Q: What chemical problem does this site pose?

A: The target, a histidine phosphatase family protein from Kouleothrix sp., presents a mostly helical surface crowded with arginines, with a few acidic residues and a small nonpolar patch among them. A binder has to cover that patch while accommodating charged groups that are costly to strip of water. All structures and binding outcomes here are predictions from modelled complexes, not measurements.

Q: The target sequence is: MTDRLILIRHSQSRPAPGLAPSHYPLTELGRRRCRALAARLAAYAPDLIVASDERKTRETAALTAAHMGLPHVVAPDLHEHRREQVGWLAQEQFDASVQAGFAQPDARVFGEETFNQARDRFAGGVRAALAQHAGHRIAIVTHGTVLALFIAQHAGVAAMPFWHSLGMPAIVVVALPGYRLLEVVEQVRE

The starting minibinder, our first reference, is: SFEDVIEGLEELIRKYPRNPALRRFLRIYRRYQREERAGTATDRSFSRALDAYFDFLDSLLKE

Modelled complex:
């Protein structure tokens, strides 16, 4: 059924000093949660899992697909807001930077693109994945900031509170066409 | 199973026979397989094999 799109925030990742965020692996708990994610996703009947090209989303997709007996692929332009070169930030500094980005989405507040650039890139990646896999109900494994920007654009929710509400992993279901918000599972737990 | 996570391993071995990350992954994976057969595999041993697998895949993305 191609009347909806499933969007997933990746499972719990393990940030580390000295790694760019795109290289963060999942934690052991994050890997275990992929079984629960697969169980919750069964109700939406996806037939293909599409991951952004980051370590944590590739792990989430591979494990979840294995639990569901589904194929998975990597697709371009579905990655997080680019903050690969920012360096290590304490949690409070990171949260303040993300909040400032939502407040000034046309400014390069931090990282290597504006929030509006990330939103538009992600939206393009979603359209390309839907076109590439026409006839499939896809589940896209992606990231909190781009997901919040995308949903805020189409659903009339404020991006920052939506971003703040998402756990790891989370599920967001939207209608096609037009991306009307149907359901949010803010946190999938074991 | 861990085997369900791996895609196209035989082709990857043929294509990258000298890749150090692949060789390390294969060592760890064979140990994990023995642990599975013996009933002694743990979440930690699974994660160690998964780390090595994705480290290998990441090494291919850097060209």
């Amino acid at each position: 059924m191609t009347d909806r799109l499933i969007l997933i925030r990746h499972s719990q990742s393990r940030p580390a000093p000295g790694l760019a965020p795109s290289h963060y692996p999942l934690t052991e708990l994050g890997r275990r949660r992929c079984r629960a994610l697969a169980a919750r996703l069964a109700a939406y009947a996806p037939d293909l899992i599409v991951a952004s090209d980051e370590r944590k989303t590739r792990e989430t997709a591979a494990l979840t697909a294995a639990h569901m007996g589904l194929p998975h692929v990597v697709a371009p332009d579905l990655h997080e807001h680019r903050r690969e070169q920012v360096g290590w930030l304490a949690q409070e500094q990171f949260d303040a930077s993300v909040q400032a980005g939502f407040a000034q989405p046309d400014a390069r507040v931090f990282g290597e693109e504006t929030f509006n650039q990330a939103r538009d890139r992600f939206a393009g990646g979603v359209r390309a994945a839907l076109a590439q896999h026409a006839g499939h109900r896809i589940a896209i494994v992606t990231h909190g900031t781009v997901l919040a920007l995308f949903i805020a654009q189409h659903a009339g929710v404020a991006a920052m509170p939506f971003w703040h509400s998402l756990g790891m992993p989370a599920i967001v279901v939207v209608a096609l066409p037009g991306y009307r918000l149907l359901e949010v599972v803010e946190q999938v737990r074991e | 199973s861990f085997e369900d996570v791996i895609e196209g391993l035989e082709e990857l071995i043929r294509k990258y026979p000298r890749n150090p990350a692949l060789r390390r992954f294969l060592r760890i994976y064979r140990r994990y397989q023995r642990e599975e057969r013996a009933g002694t595999a743990t979440d930690r041993s699974f994660s160690r094999a998964l780390d090595a697998y994705f480290d290998f895949l990441d090494s291919l993305l850097k060209e």

How do they meet?

A: Mainly through the binder's third helix. Its F46, L50 and F54 pack against the target, while its D51, D55 and D58 form salt bridges with target arginines.

Q: Take R to E at position 48, in that helix. The binder's R48 has no lasting contact with the target. Is the edit harmful or helpful?

A: Helpful, the predictions suggest, and this variant becomes the reference. E48 makes no lasting contact either, so contacts do not explain the gain. A more negative binder may simply suit an arginine-rich surface.

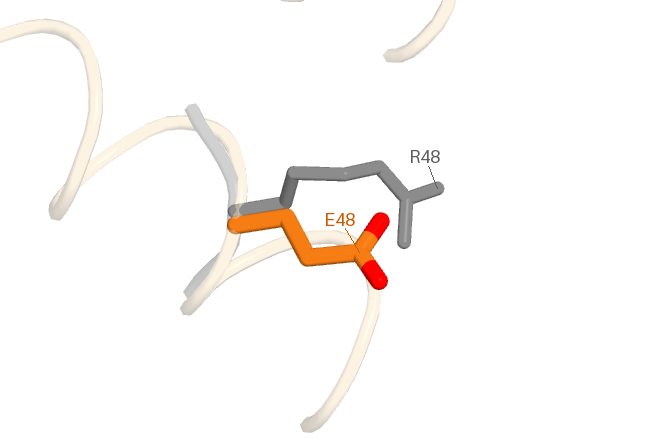
R to E at position 48, with the old side chain gray and the new one orange; target residues, blue in these close-ups, are too distant to appear here. Throughout, dashed lines are the polar contacts of just the one model drawn; the discussion ignores those that don't recur across predictions.

Q: The binder's V5, in a loop, grazes the target's A62, L63 and A66. With V to I at position 5, should we expect improvement?

A: No, expect a decline, so V5 stays. I5 packs against A62 and L63, but the closer contact brings no benefit. Perhaps the extra bulk disturbs how the rest of the binder sits.

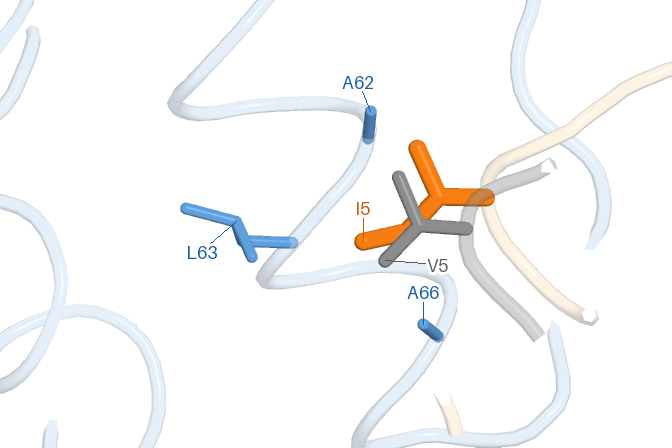
V to I at position 5, with the target's A62, L63 and A66.

Q: The binder's D55 forms a salt bridge with the target's R55. What is the expected outcome of D to Q at position 55?

A: Probably much weaker binding, and the variant has no reliable modelled placement. Glutamine can hydrogen bond but lacks the charge, which suggests that the ion pair matters.

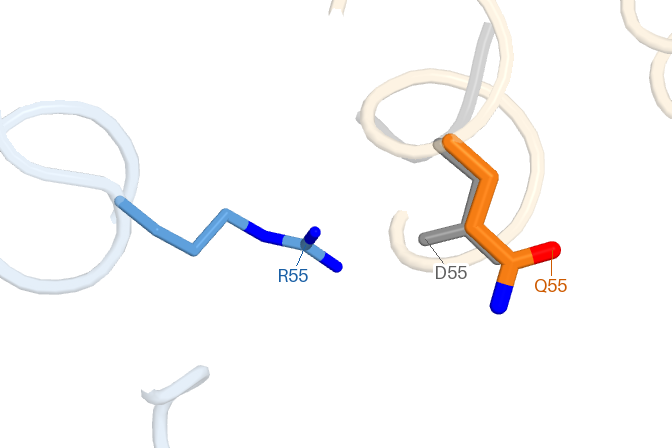
D to Q at position 55, overlaid on the earlier pose, with the target's R55.

Q: The binder's L50 rests against the target's R31 and L63. Does L to R at position 50 hold the target more firmly than the reference does?

A: No, far less firmly by prediction, with no convincing bound arrangement. Arginine would put a positive charge beside R31 and a polar group against L63, both plausibly costly.

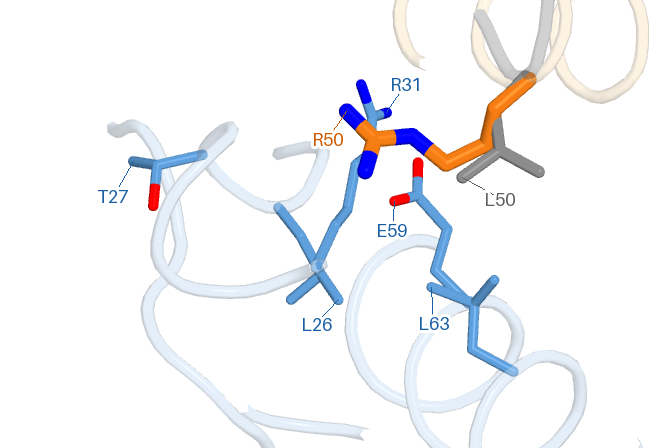
L to R at position 50, overlaid on the earlier pose, with target residues including R31, E59 and L63.

Q: The binder's S47 packs against the target's R31 and hydrogen bonds to it, including through the backbone. Does S to N at position 47 harm or help?

A: It is predicted to harm. N47 keeps a hydrogen bond to R31 and leans on the target's E28, but the backbone bond and the packing on R31 are gone. The smaller serine probably allows a closer approach.

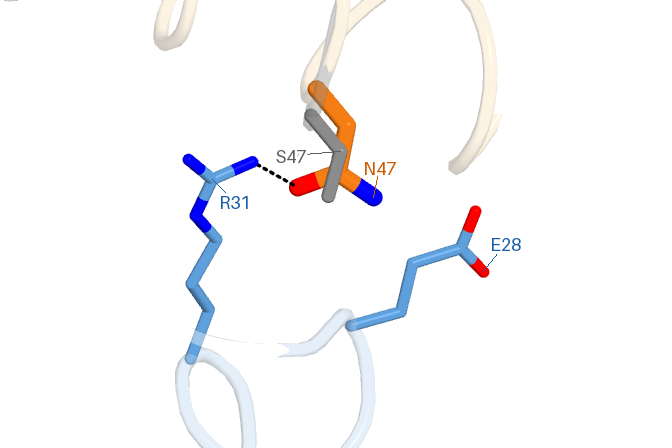
S to N at position 47, with the target's E28 and R31.

Q: The binder's L60, late in the third helix, makes no consistent target contact. Should L to I at position 60 improve things?

A: No, a decline is expected. I60 also stays off the target, so the interface offers no explanation. Isoleucine branches near the backbone and may suit the helix less well.

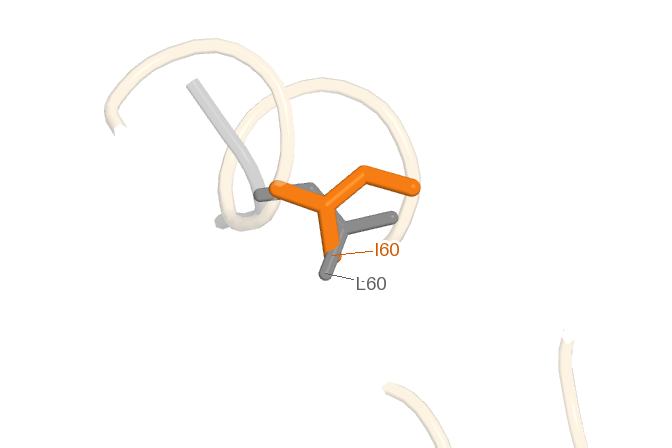
L to I at position 60, with no target residue near enough to draw.

Q: The binder's F54 lies against the target's R55, R58 and E59. What should come of F to Y at position 54?

A: Probably a steep loss of binding, and the complex cannot be modelled with confidence. Tyrosine adds only a hydroxyl, so the ring may occupy a snug space with no room or partner for that group.

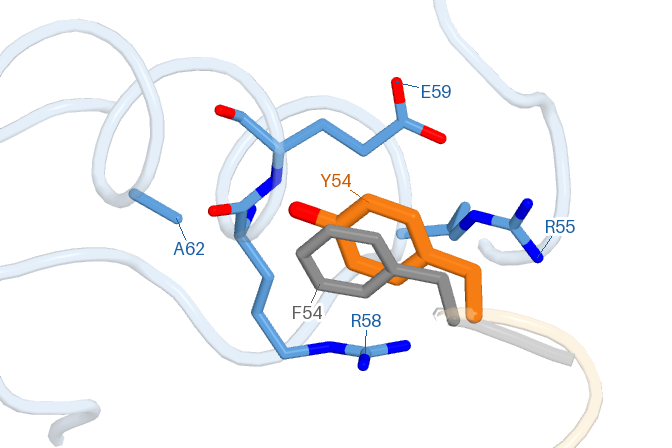
F to Y at position 54, overlaid on the earlier pose, with the target's R55, R58, E59 and A62.

Q: Back to the binder's L50, against the target's R31 and L63. Does L to N at position 50 give a firmer hold?

A: No, a much looser one is predicted, without a dependable docking position. Asparagine is near leucine in size but polar. Together with the arginine result, this suggests the position needs a nonpolar side chain.

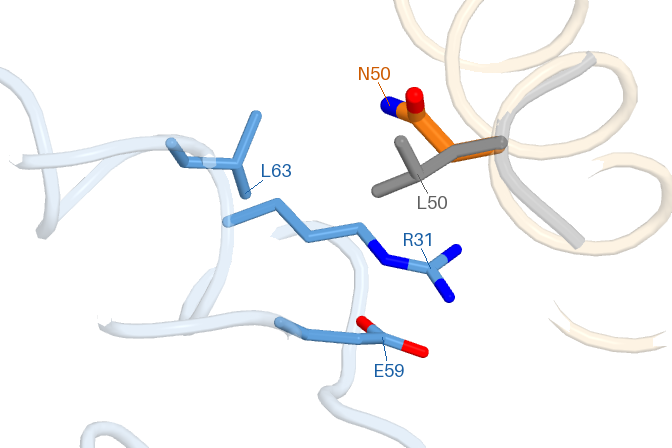
L to N at position 50, overlaid on the earlier pose, with the target's R31, E59 and L63.

Q: And L to M at position 50, replacing that same leucine: harmful or helpful?

A: Helpful, according to the modelling, and the reference now carries both E48 and M50. Methionine keeps the packing on the target's R31 and L63 and also reaches E59. Its longer, flexible chain probably fills the space better while staying nonpolar.

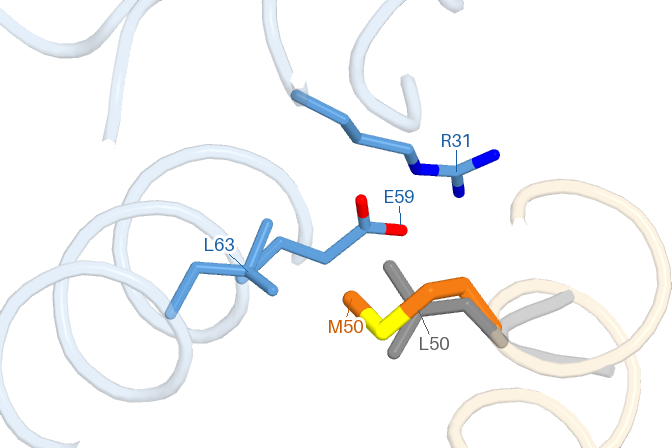
L to M at position 50, with the target's R31, E59 and L63.

Q: The binder's E7, in a loop, just brushes the target's H72. If we introduce E to N at position 7, should the binder improve?

A: No, expect it to decline. N7 has no persistent target contact, possibly because it is too short to reach H72.

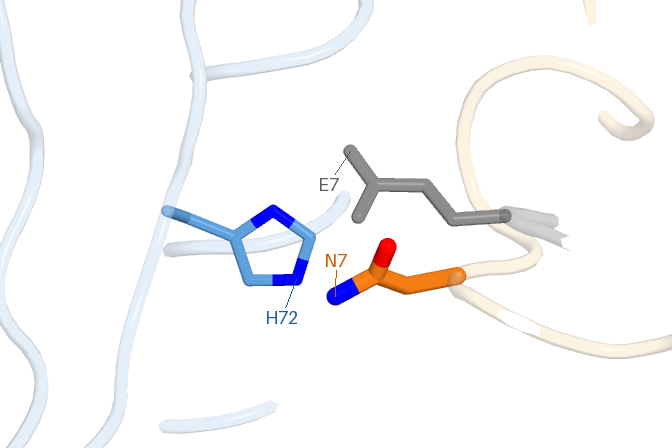
E to N at position 7, with the target's H72.

Q: The binder's D4, also in a loop, packs on the target's A66. What is the outlook for D to W at position 4?

A: Probably greatly diminished binding. Despite its size, W4 only skims A66. The ring may have nowhere to settle, and losing a negative charge may add to the cost.

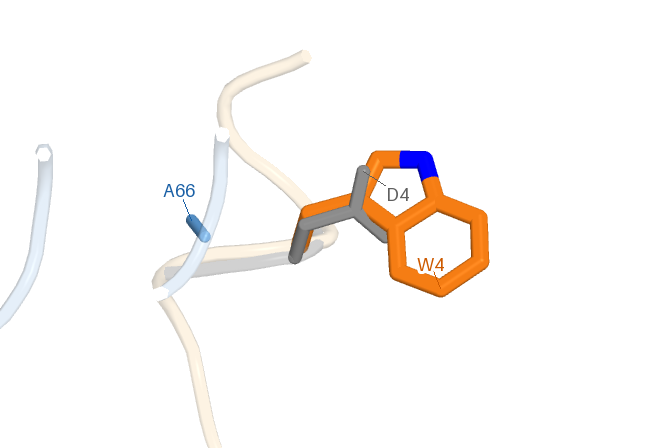
D to W at position 4, with the target's A66.

Q: Return to the binder's F54, against the target's R55, R58 and E59. Does F to P at position 54 bind more firmly than the reference?

A: No, far less firmly in the prediction, which finds no trustworthy pose. Proline removes the aromatic surface and tends to break helices, so it may also displace the neighboring aspartates.

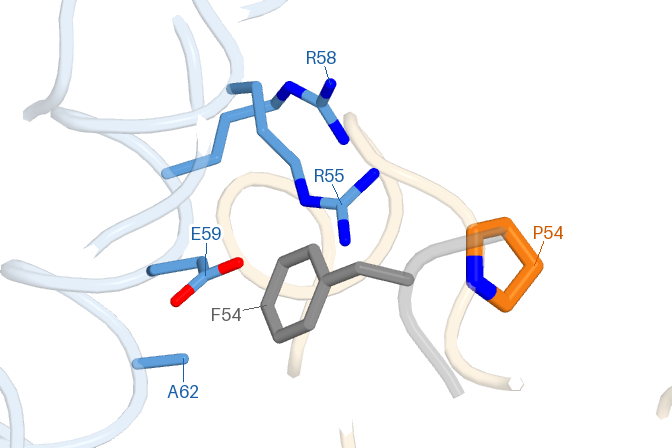
F to P at position 54, overlaid on the earlier pose, with the target's R55, R58, E59 and A62.

Q: The binder's D43, early in the third helix, packs against the target's R32 and forms a salt bridge with it. Is D to K at position 43 harmful or helpful?

A: Very harmful, the predictions indicate, and the binder's placement becomes uncertain. Lysine likely turns attraction to R32 into repulsion.

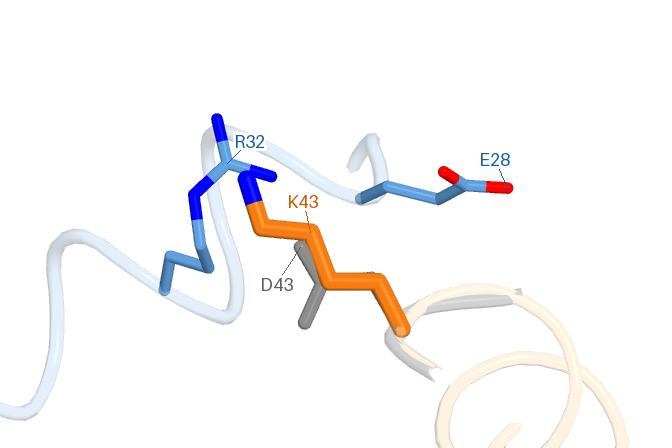
D to K at position 43, overlaid on the earlier pose, with the target's E28 and R32.

Q: With D to S at position 43, replacing that same partner of R32, should we expect improvement?

A: No, expect no meaningful change, and the reference keeps D43. S43 hydrogen bonds to the target's R32 in place of the salt bridge. A neutral polar partner seems sufficient, so lysine's trouble was probably its own charge or length.

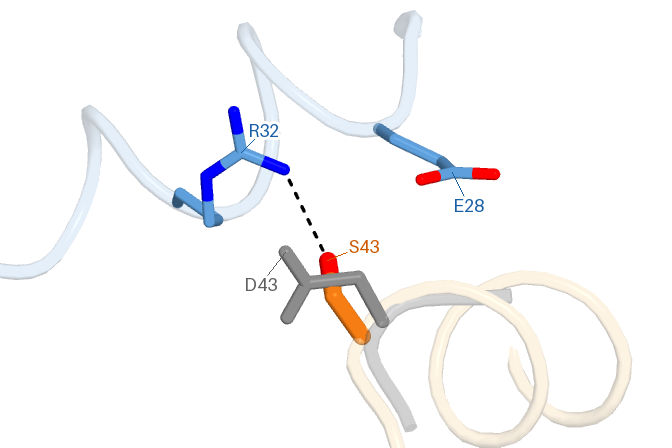
D to S at position 43, with the target's E28 and R32.

Q: What is expected from E to Q at position 7, where the binder's glutamate lightly touches the target's H72?

A: Probably unchanged binding, so E7 stays. Q7 packs against H72 and hydrogen bonds to it, without a net gain. Since glutamine is tolerated and asparagine costs something, length seems to matter more than charge here.

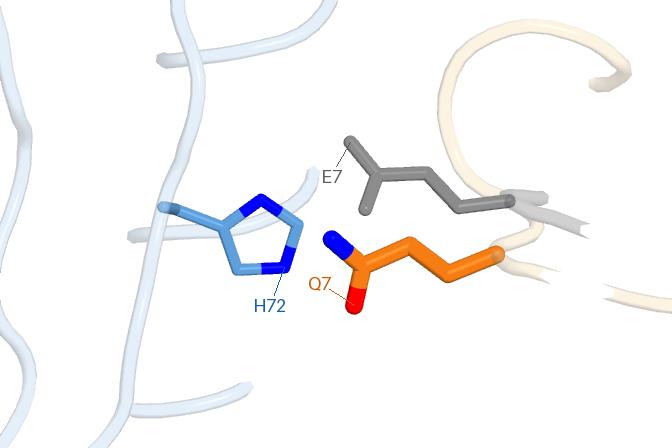
E to Q at position 7, with the target's H72.

Q: The binder's F54 still rests on the target's R55, R58 and E59. With M50 now present, does F to Y at position 54 give a firmer hold?

A: No, the predicted hold is again much weaker, with no reliable placement. The neighboring methionine apparently does nothing to accommodate the hydroxyl.

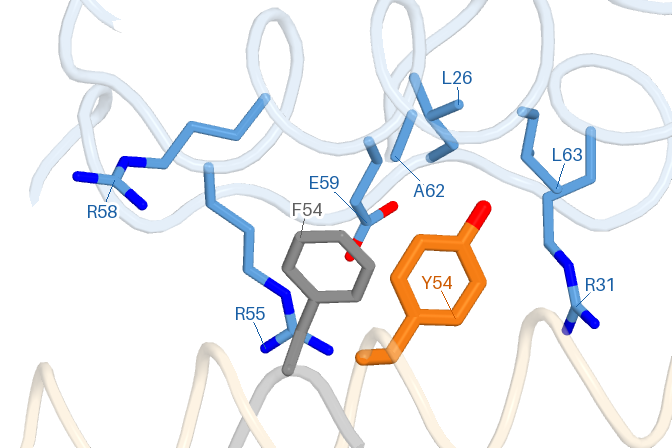
F to Y at position 54, with target residues including R55, R58, E59 and L63.

Q: Does F to M at position 54, giving up the same ring, harm or help?

A: It is predicted to harm badly, leaving the bound arrangement in doubt. Nonpolar character alone seems insufficient. Given the tyrosine and proline results, the site probably favors a flat, unsubstituted ring against the target's arginine and glutamate side chains.

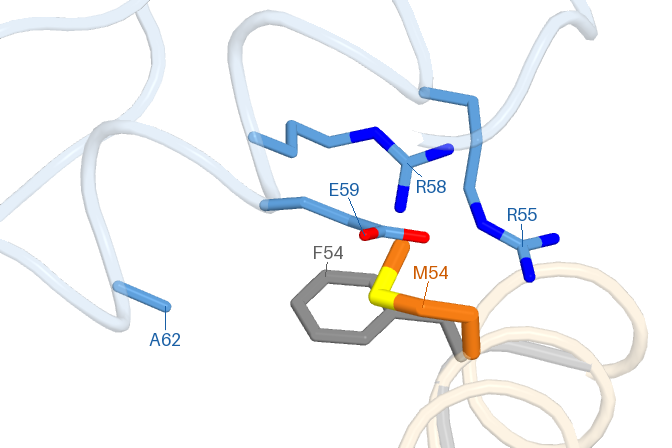
F to M at position 54, overlaid on the earlier pose, with the target's R55, R58, E59 and A62.

Q: The binder's D51 forms salt bridges with the target's R14, R31 and R55, but sits near the like-charged E59. Should D to Q at position 51 improve the binder?

A: No, expect a sharp decline, with no credible pose. Any relief from repulsion by E59 is probably outweighed by losing the charge that pairs with the arginine cluster.

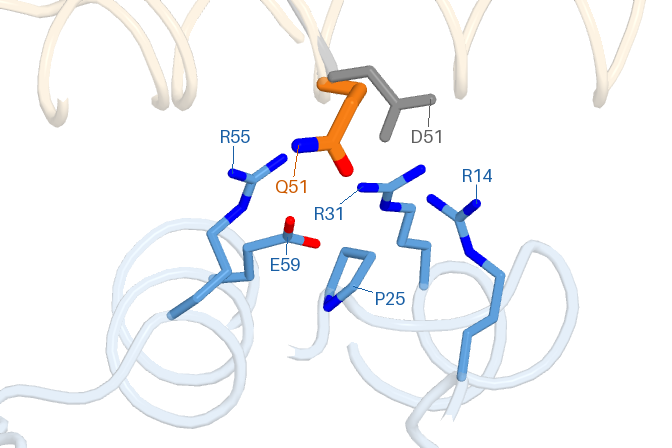
D to Q at position 51, overlaid on the earlier pose, with the target's R14, P25, R31, R55 and E59.

Q: Which design comes out best overall?

A: The one with R to E at position 48 and L to M at position 50. It is predicted to bind far better than the start, with a confidently modelled interface.

Its sequence is: SFEDVIEGLEELIRKYPRNPALRRFLRIYRRYQREERAGTATDRSFSEAMDAYFDFLDSLLKE

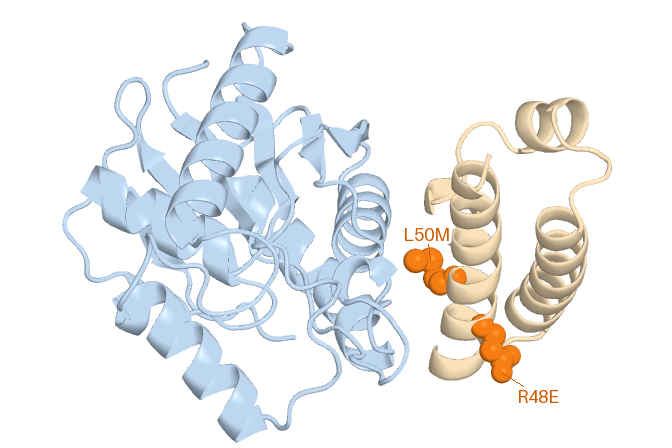
The final complex, with the target pale blue, the binder pale orange and side chains that differ from the start as orange spheres.

Q: What does this target want from a binder?

A: The predictions favor a helix with nonpolar packing flanked by acidic side chains. At its center are methionine at binder position 50, against the target's R31, E59 and L63, and phenylalanine at 54, against R55, R58 and E59. Aspartate is favored at 51, facing R14, R31 and R55, and at 55, facing R55. The binder's F46 packs on L63 and its D58 pairs with R55 and R58, though no variant tests either.

Around that center, the predictions favor serine at 47 beside R31, aspartate or serine at 43 beside R32, glutamate or glutamine at 7 near H72, and, off the interface, glutamate at 48 and leucine at 60. They argue against positive charges facing the arginines, neutral amides at 51 or 55, polar residues at 50, replacing the ring at 54 or adding a hydroxyl to it, and extra bulk at 4, 5 or 47.